We start with a 93-residue minibinder, modelled against a YARHG domain-containing protein from Methylobacterium; the target sequence may cover just one domain. Nobody measured binding here: every structure and every outcome is a computer prediction.

The target reads: MAAAASIVLAGTLPALAQSCDELWYQRNLIYKEAGYCFKTANAIRSFGNAGCRFDNQADVPLSARDRAEVDSIRSMERSMRCAP

The starting binder reads: DEEIFDQISVEEITLSDGSTYEFEVFKSKKDNLIVVFIERPPDFAAMFELIDKIMERYGEGEIVSVEETPFGIYWVEVKTDDGRTILMAFRLQ

Predicted starting complex, target first:
């Protein structure tokens, strides 16, 4: 009789509510929604580039609210020593 | 510092059940690929059939990893027999 293959989810230790990956995702979601065309693998495979409009991050038109939120997330990433 | 990818196409694959899946294709100067599925397969069986179809189209190889991100995106890495990397991204329905 073949052994039943149980799908064992590799449990990792739970991340904090605001992990580096979560902060990175939230920050880049702001850029995705503003139309940034991502260039690097993790951003592309997280968001795709469908409908993107701006090849240069400096040209992305962030509202004052979006700019403030990006700055806040960057500050949290620095305090947690997330990778650049 | 990081490898740069440019979008080269938007394509479709049809599975054995007749369903079609649209995806974006990105390529780097090293001929590494990223494939991002726009349409969501309904389950892992469909996802693995799509992986097989992508390898058939772009290069046979070995699945090196399958990971779920905290945001419900499955990242798949394939190392092709000729030394390239194909990265794939799926969201399931």
């Amino acid at each position: 009789m073949a052994a039943a293959a149980s799908i064992v989810l590799a449990g990792t230790l739970p991340a904090l509510a605001q992990s580096c990956d979560e902060l990175w995702y939230q920050r880049n979601l702001i850029y995705k929604e503003a139309g940034y065309c991502f260039k690097t693998a993790n951003a592309i495979r997280s968001f795709g580039n469908a409908g993107c409009r701006f090849d240069n991050q400096a040209d992305v038109p962030l509202s004052a609210r979006d700019r403030a939120e990006v700055d806040s997330i960057r500050s949290m990433e620095r305090s947690m020593r997330c990778a650049p | 510092d990081e490898e740069i990818f440019d979008q080269i196409s938007v394509e479709e694959i049809t599975l054995s059940d007749g369903s079609t899946y649209e995806f974006e294709v990105f390529k780097s100067k090293k001929d590494n690929l990223i494939v991002v599925f726009i349409e969501r397969p309904p389950d892992f069986a469909a996802m693995f059939e799509l992986i097989d179809k992508i390898m058939e189209r772009y290069g046979e190889g070995e699945i090196v990893s399958v990971e779920e991100t905290p945001f419900g995106i499955y990242w798949v890495e394939v190392k092709t027999d000729d030394g390239r990397t194909i990265l794939m991204a799926f969201r399931l329905q």

The binder lays its sheet across a short helix of the target and the loops on either side. Near the binder's N-terminus, E2 rests on target T40 and I4 on target K39, while F5 makes a backbone-to-backbone hydrogen bond with K39 and leans on target A41. Binder F26, I34 and V36 gather around target I44, and binder E24 hydrogen bonds to the backbone of target N49 and A50.

Further along, binder W75, L87 and A89 surround target R45, and binder I73 sits against target S46. From the binder's loops, F71 covers target D21, E22 and Y25, and R91 hydrogen bonds to that tyrosine. We compare each design with the baseline, the best one so far, which for now is this starting sequence.

The predicted outcome for E3P+F5L, set against the baseline, is a large loss. The model cannot place this binder reliably, so we have only the old contacts to reason from. E3 just grazes target K39 and T40, while F5 supplies that backbone bond to K39. Proline could restrict the loop that presents the bond, and leucine offers target A41 less surface, but we cannot separate the two.

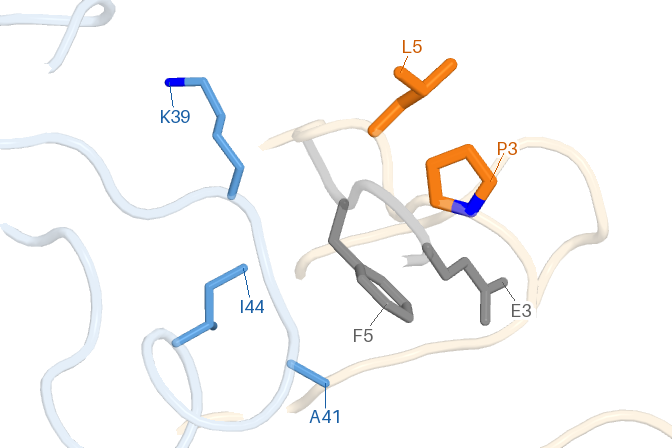
E3P+F5L laid onto the earlier pose near target K39, A41 and I44, with old side chains gray, new ones orange and target residues blue. Dashes in these pictures mark polar contacts in a single prediction; the text goes by what most predictions agree on, which may be fewer bonds.

The E3K change is predicted to hurt binding badly, again leaving no trustworthy pose. The faint contacts of E3 hardly explain that. Charge might: we have swapped a negative side chain for a positive one in the neighbourhood of target K39, and repulsion can act without close contact.

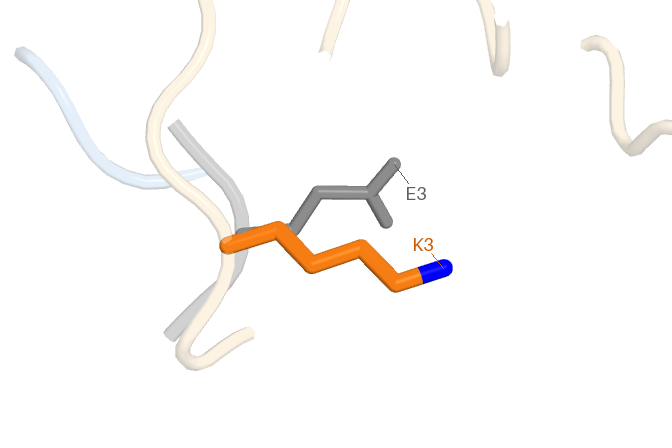
E3K in close-up, with no target residue near enough to be drawn.

Here I73L+W75M sharply lowers predicted binding, and the complex becomes uncertain. In the baseline, I73 touches target S46, while W75 lies against target N42 and R45 and hydrogen bonds to the backbone of R45. Methionine has neither the flat ring nor the hydrogen bond donor, and leucine tends to favor a strand less than isoleucine does. Either could contribute.

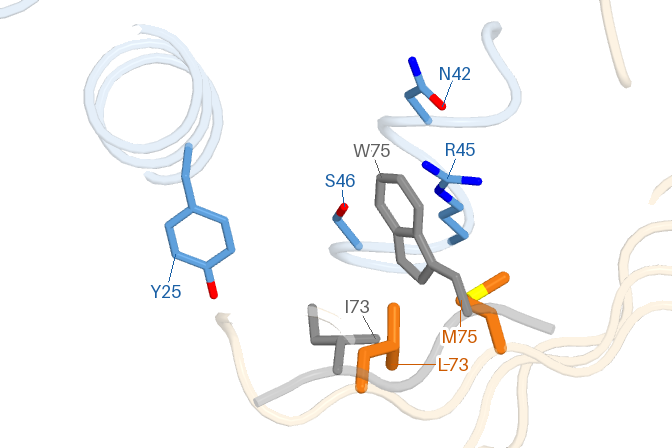
I73L+W75M beside target Y25, N42, R45 and S46.

The model says I4L+F5G+I34L+F71L greatly weakens the interface, and it settles on no clear arrangement. These substitutions reach three patches at once: I4 and F5 by target K39, I34 on target A41 and I44, and F71 over target Y25 and its neighbours. Two aromatic rings go, and glycine probably loosens the N-terminal loop, so the blame has many possible homes.

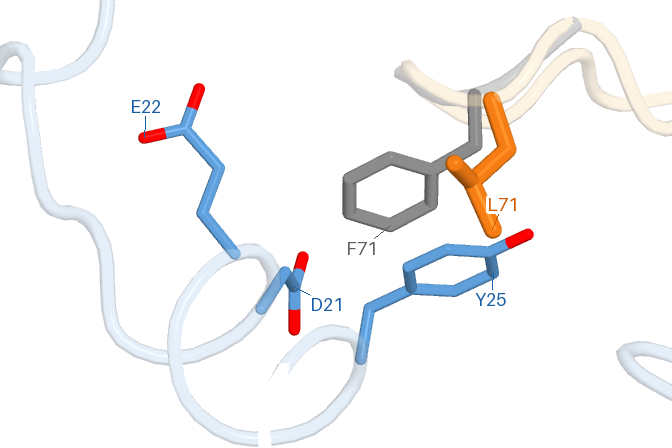
F71L from this design, laid onto the earlier pose by target D21, E22 and Y25.

With I4Y+F5Y+I34Y+V36Y, predicted binding comes out far weaker than for the baseline, with no dependable pose. So simply adding rings is no remedy. I34 and V36 are compact side chains that fit against target I44, and tyrosines there may crowd the interface or bury hydroxyls without partners. The two loop substitutions near target K39 could matter as well.

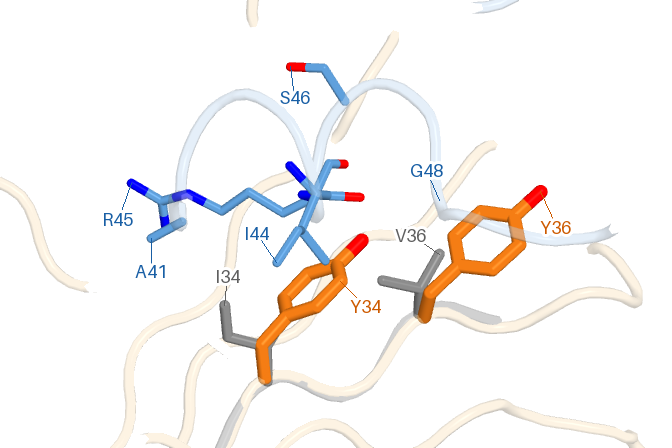
I34Y+V36Y from this design, laid onto the earlier pose near target A41, I44, R45, S46 and G48.

A89S is expected to improve binding. On the binder's sixth strand, the alanine simply touches target R45. Serine keeps that contact and adds a hydrogen bond to the arginine's backbone. The likely lesson is that a hydroxyl can satisfy a polar backbone group while taking up very little extra room. We carry A89S into the baseline.

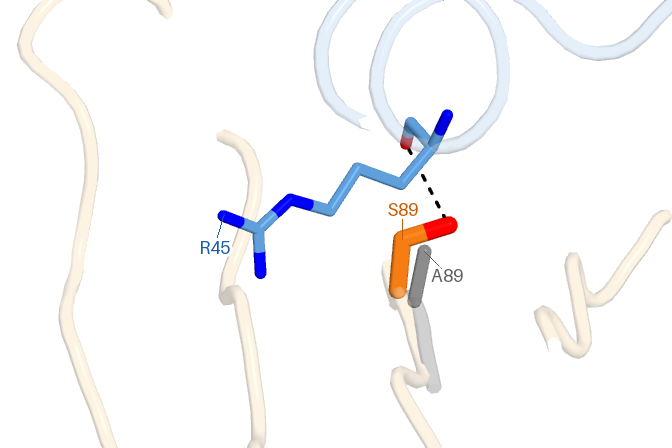
A89S next to target R45.

For F71V+S89D, the computed outcome against this new baseline is a heavy loss, and the binder's placement is unresolved. Valine is much shorter than the ring that reaches target D21 and Y25. Aspartate may look attractive beside target R45, but the serine's bond is to the backbone, and a carboxylate normally cannot donate a hydrogen bond. Both are plausible causes.

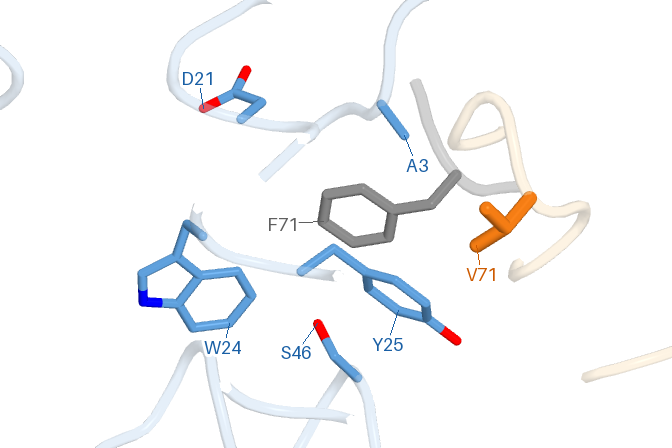
F71V from this design, with target A3, D21, W24, Y25 and S46.

F71L on its own hurts predicted binding, though less severely. Leucine still meets target Y25 but loses target D21, and a new hydrogen bond from binder R91 to the backbone of target S46 does not make up the difference. This isolates the position, and suggests that the breadth of the phenyl ring matters in covering the target helix.

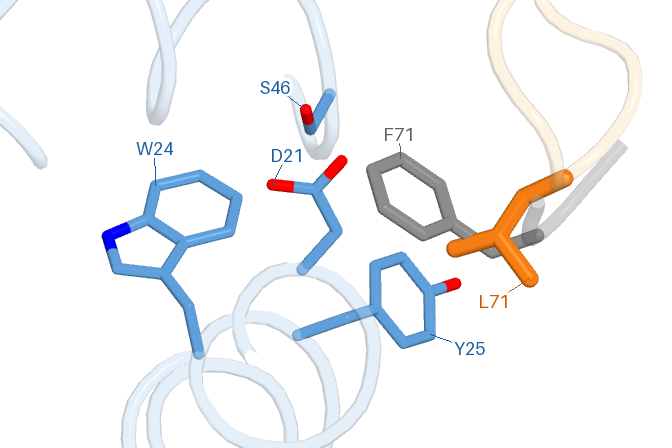
F71L among target D21, W24, Y25 and S46.

Here D6Y+P70Q raises predicted binding. Position 6, on the first strand, has no lasting contact with the target as either residue. P70 brushes target E22, and glutamine brushes target S19 and D21 too. Such light contacts do not really explain the gain. Removing proline might let the loop carrying F71 settle better, but neither substitution is tested alone. Both join the baseline.

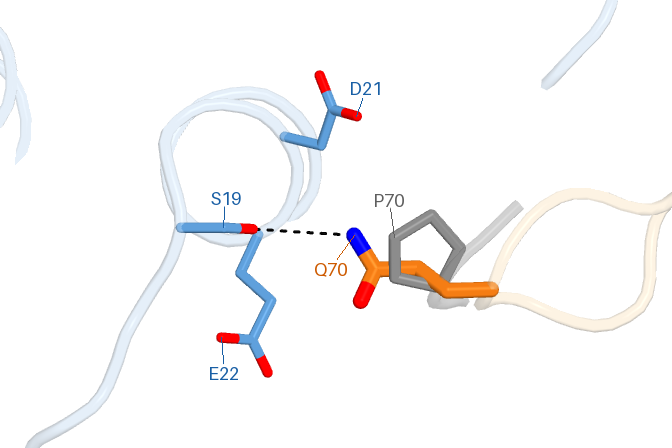
P70Q from this design, near target S19, D21 and E22.

The model says L87M leaves the interface about as strong as it was. Leucine, on the sixth strand, lies against target R45; methionine does the same and also reaches target A41. Either seems able to cover the nonpolar stem of the arginine, and the extra contact brings no clear benefit. The baseline keeps leucine.

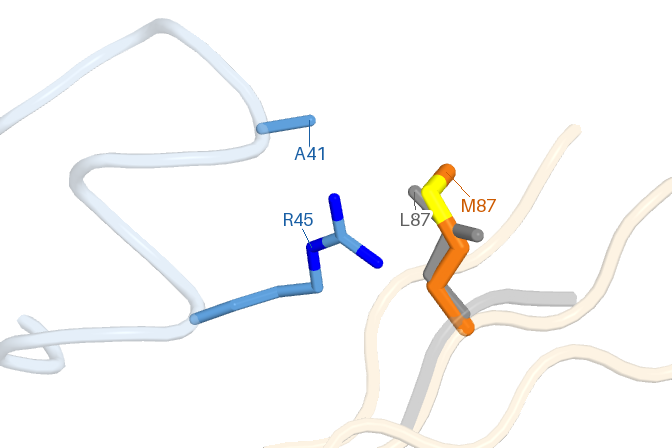
L87M beside target A41 and R45.

With I73W, computed binding comes out much weaker than for the baseline. Locally, you might have thought it promising: tryptophan keeps the contact with target S46 and adds a hydrogen bond to its backbone, and binder W75 now touches S46 too. But binder R91 loses its hydrogen bond to target Y25. The bulky ring may be disturbing its neighbours at a cost greater than the new bond repays.

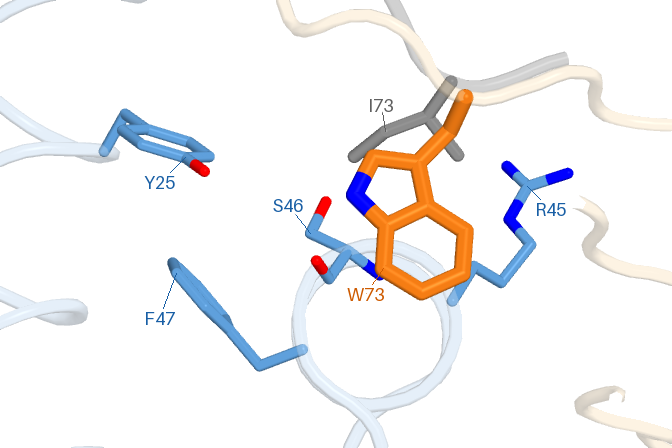
I73W among target Y25, R45, S46 and F47.

I73F+L87Q+S89E+R91L is expected to weaken binding considerably. The whole binder shifts. F73 moves from target S46 to R45, F47 and G48. Q87 leaves R45 and only skims target A41, E89 trades the serine's bond to R45 for bonds to the backbone of target N49 and A50, and L91 lets go of target Y25.

Elsewhere, binder E67 gains a salt bridge with R45, but binder I4 loses target K39 and binder E24 loses N49. The new contacts apparently fail to replace the original fit, though we cannot say which substitution drives the move.

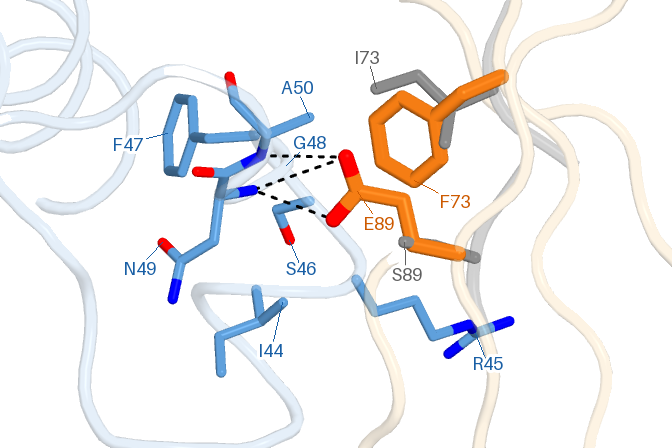
I73F+S89E from this design, with the old binder laid onto the new pose and target I44 through A50 drawn.

The predicted outcome for K29E+D31G+I73V+W75F, relative to the baseline, is a gain. Positions 29 and 31 make no sustained target contact before or after. Valine only grazes target R45 and S46. Phenylalanine stays against R45, giving up the tryptophan's backbone bond and its contact with target N42. Meanwhile, binder R91 gains a hydrogen bond to the backbone of S46.

Perhaps smaller side chains on the fifth strand let this region seat more comfortably, with a ring still covering the arginine. The credit belongs to the group, and all four substitutions enter the baseline.

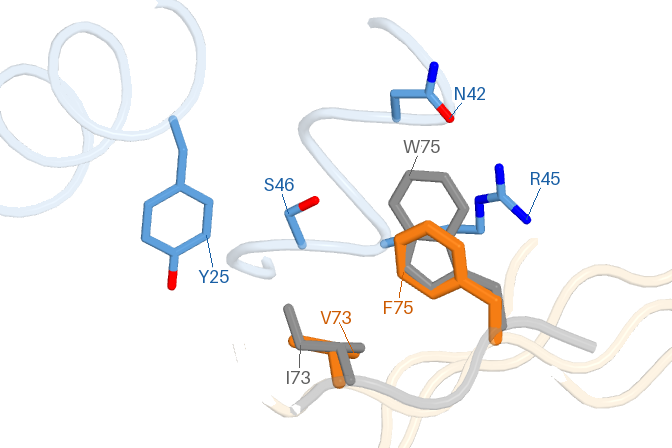
I73V+W75F from this design, by target Y25, N42, R45 and S46.

The E24R change hurts predicted binding severely, and no convincing complex emerges. On the second strand, glutamate nestles against target N49 and A50 and hydrogen bonds to their backbone. A carboxylate is well suited to accepting bonds from backbone NH groups. Arginine is longer and is a donor, so it probably cannot take over that job.

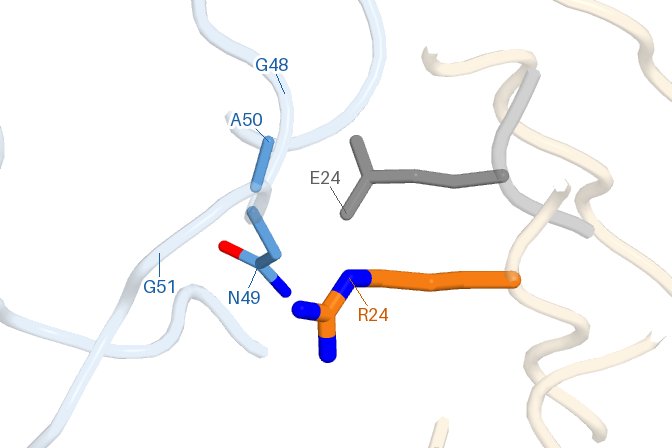
E24R beside target G48, N49, A50 and G51.

Here E24S+F26T lowers predicted binding by a wide margin. Serine scarcely reaches target N49 and A50, and the backbone bonds disappear. Threonine keeps target I44 but loses the ring's contact with N49. Binder F5 and I34 pick up contacts with target I44 and R45 respectively, while binder R91 loses its bond to target S46. Shortening both side chains seems to release the N49 loop.

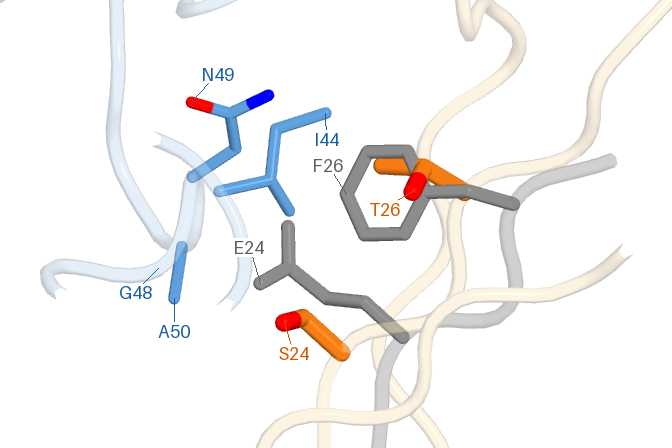
E24S+F26T facing target I44, G48, N49 and A50.

The model says E3Y+E24A+F71L+F75Y weakens the interface drastically, to the point that the pose is in doubt. Alanine cannot make the glutamate's bonds to target N49 and A50, and F71L has already been unfavorable alone. We also remove a charge near target K39 and add a hydroxyl near target R45, so we learn little about either tyrosine individually.

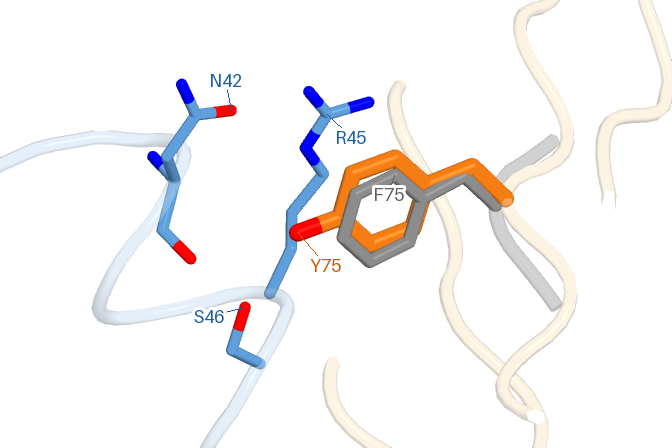
F75Y from this design, laid onto the earlier pose near target N42, R45 and S46.

With F75E, predicted binding comes out far below the baseline, and the model finds no reliable placement. Phenylalanine lies against target R45, so you could imagine glutamate forming a salt bridge there. The result suggests instead that this position needs a broad nonpolar face against the arginine, which an opposite charge does not replace.

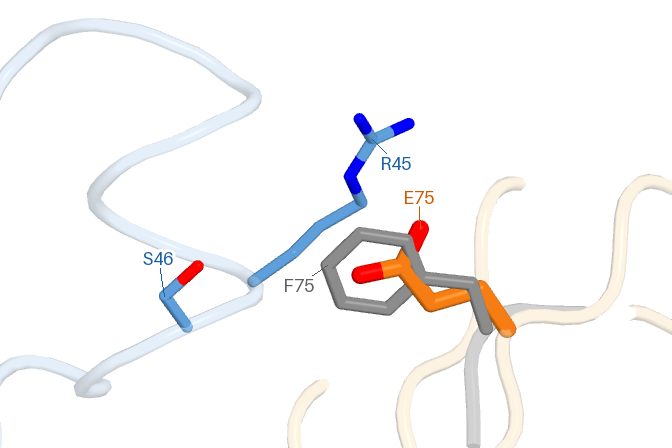
F75E next to target R45 and S46.

Our best design, then, carries D6Y+K29E+D31G+P70Q+I73V+W75F+A89S. It has a confidently modelled interface and is predicted to bind far better than the starting design.

Its sequence is: DEEIFYQISVEEITLSDGSTYEFEVFKSEKGNLIVVFIERPPDFAAMFELIDKIMERYGEGEIVSVEETQFGVYFVEVKTDDGRTILMSFRLQ

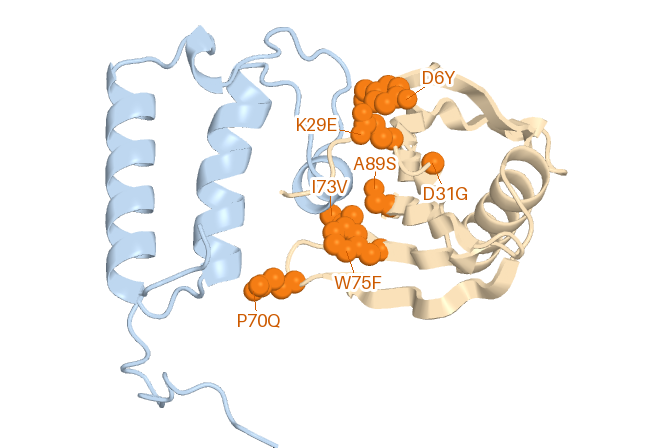
The final complex, with the target pale blue, the binder pale orange and the side chains that differ from the start as orange spheres.

So what does this target want? Around target R45, the predictions favor a phenyl ring at binder position 75, leucine or methionine at 87, and a small hydroxyl at 89 to bond with the backbone. Next door, at 73, they favor a modest side chain, with valine succeeding as part of a group. On one flank, they favor glutamate at 24 for the backbone of target N49 and A50. On the other, they favor phenylalanine at 71 over target D21, E22 and Y25, alongside binder R91 bonding to target Y25 and S46.

The best design also keeps binder F26, I34 and V36 around target I44, and I4 and F5 at target K39, although these were only ever changed in combination. The predictions argue against a positive charge at 3 or 24, a bulky ring at 73, a smaller side chain at 71, and an acid at 75. Across this surface, they favor well-fitted nonpolar side chains and hydrogen bonds to the target's backbone, and an added contact does not by itself mean a better design.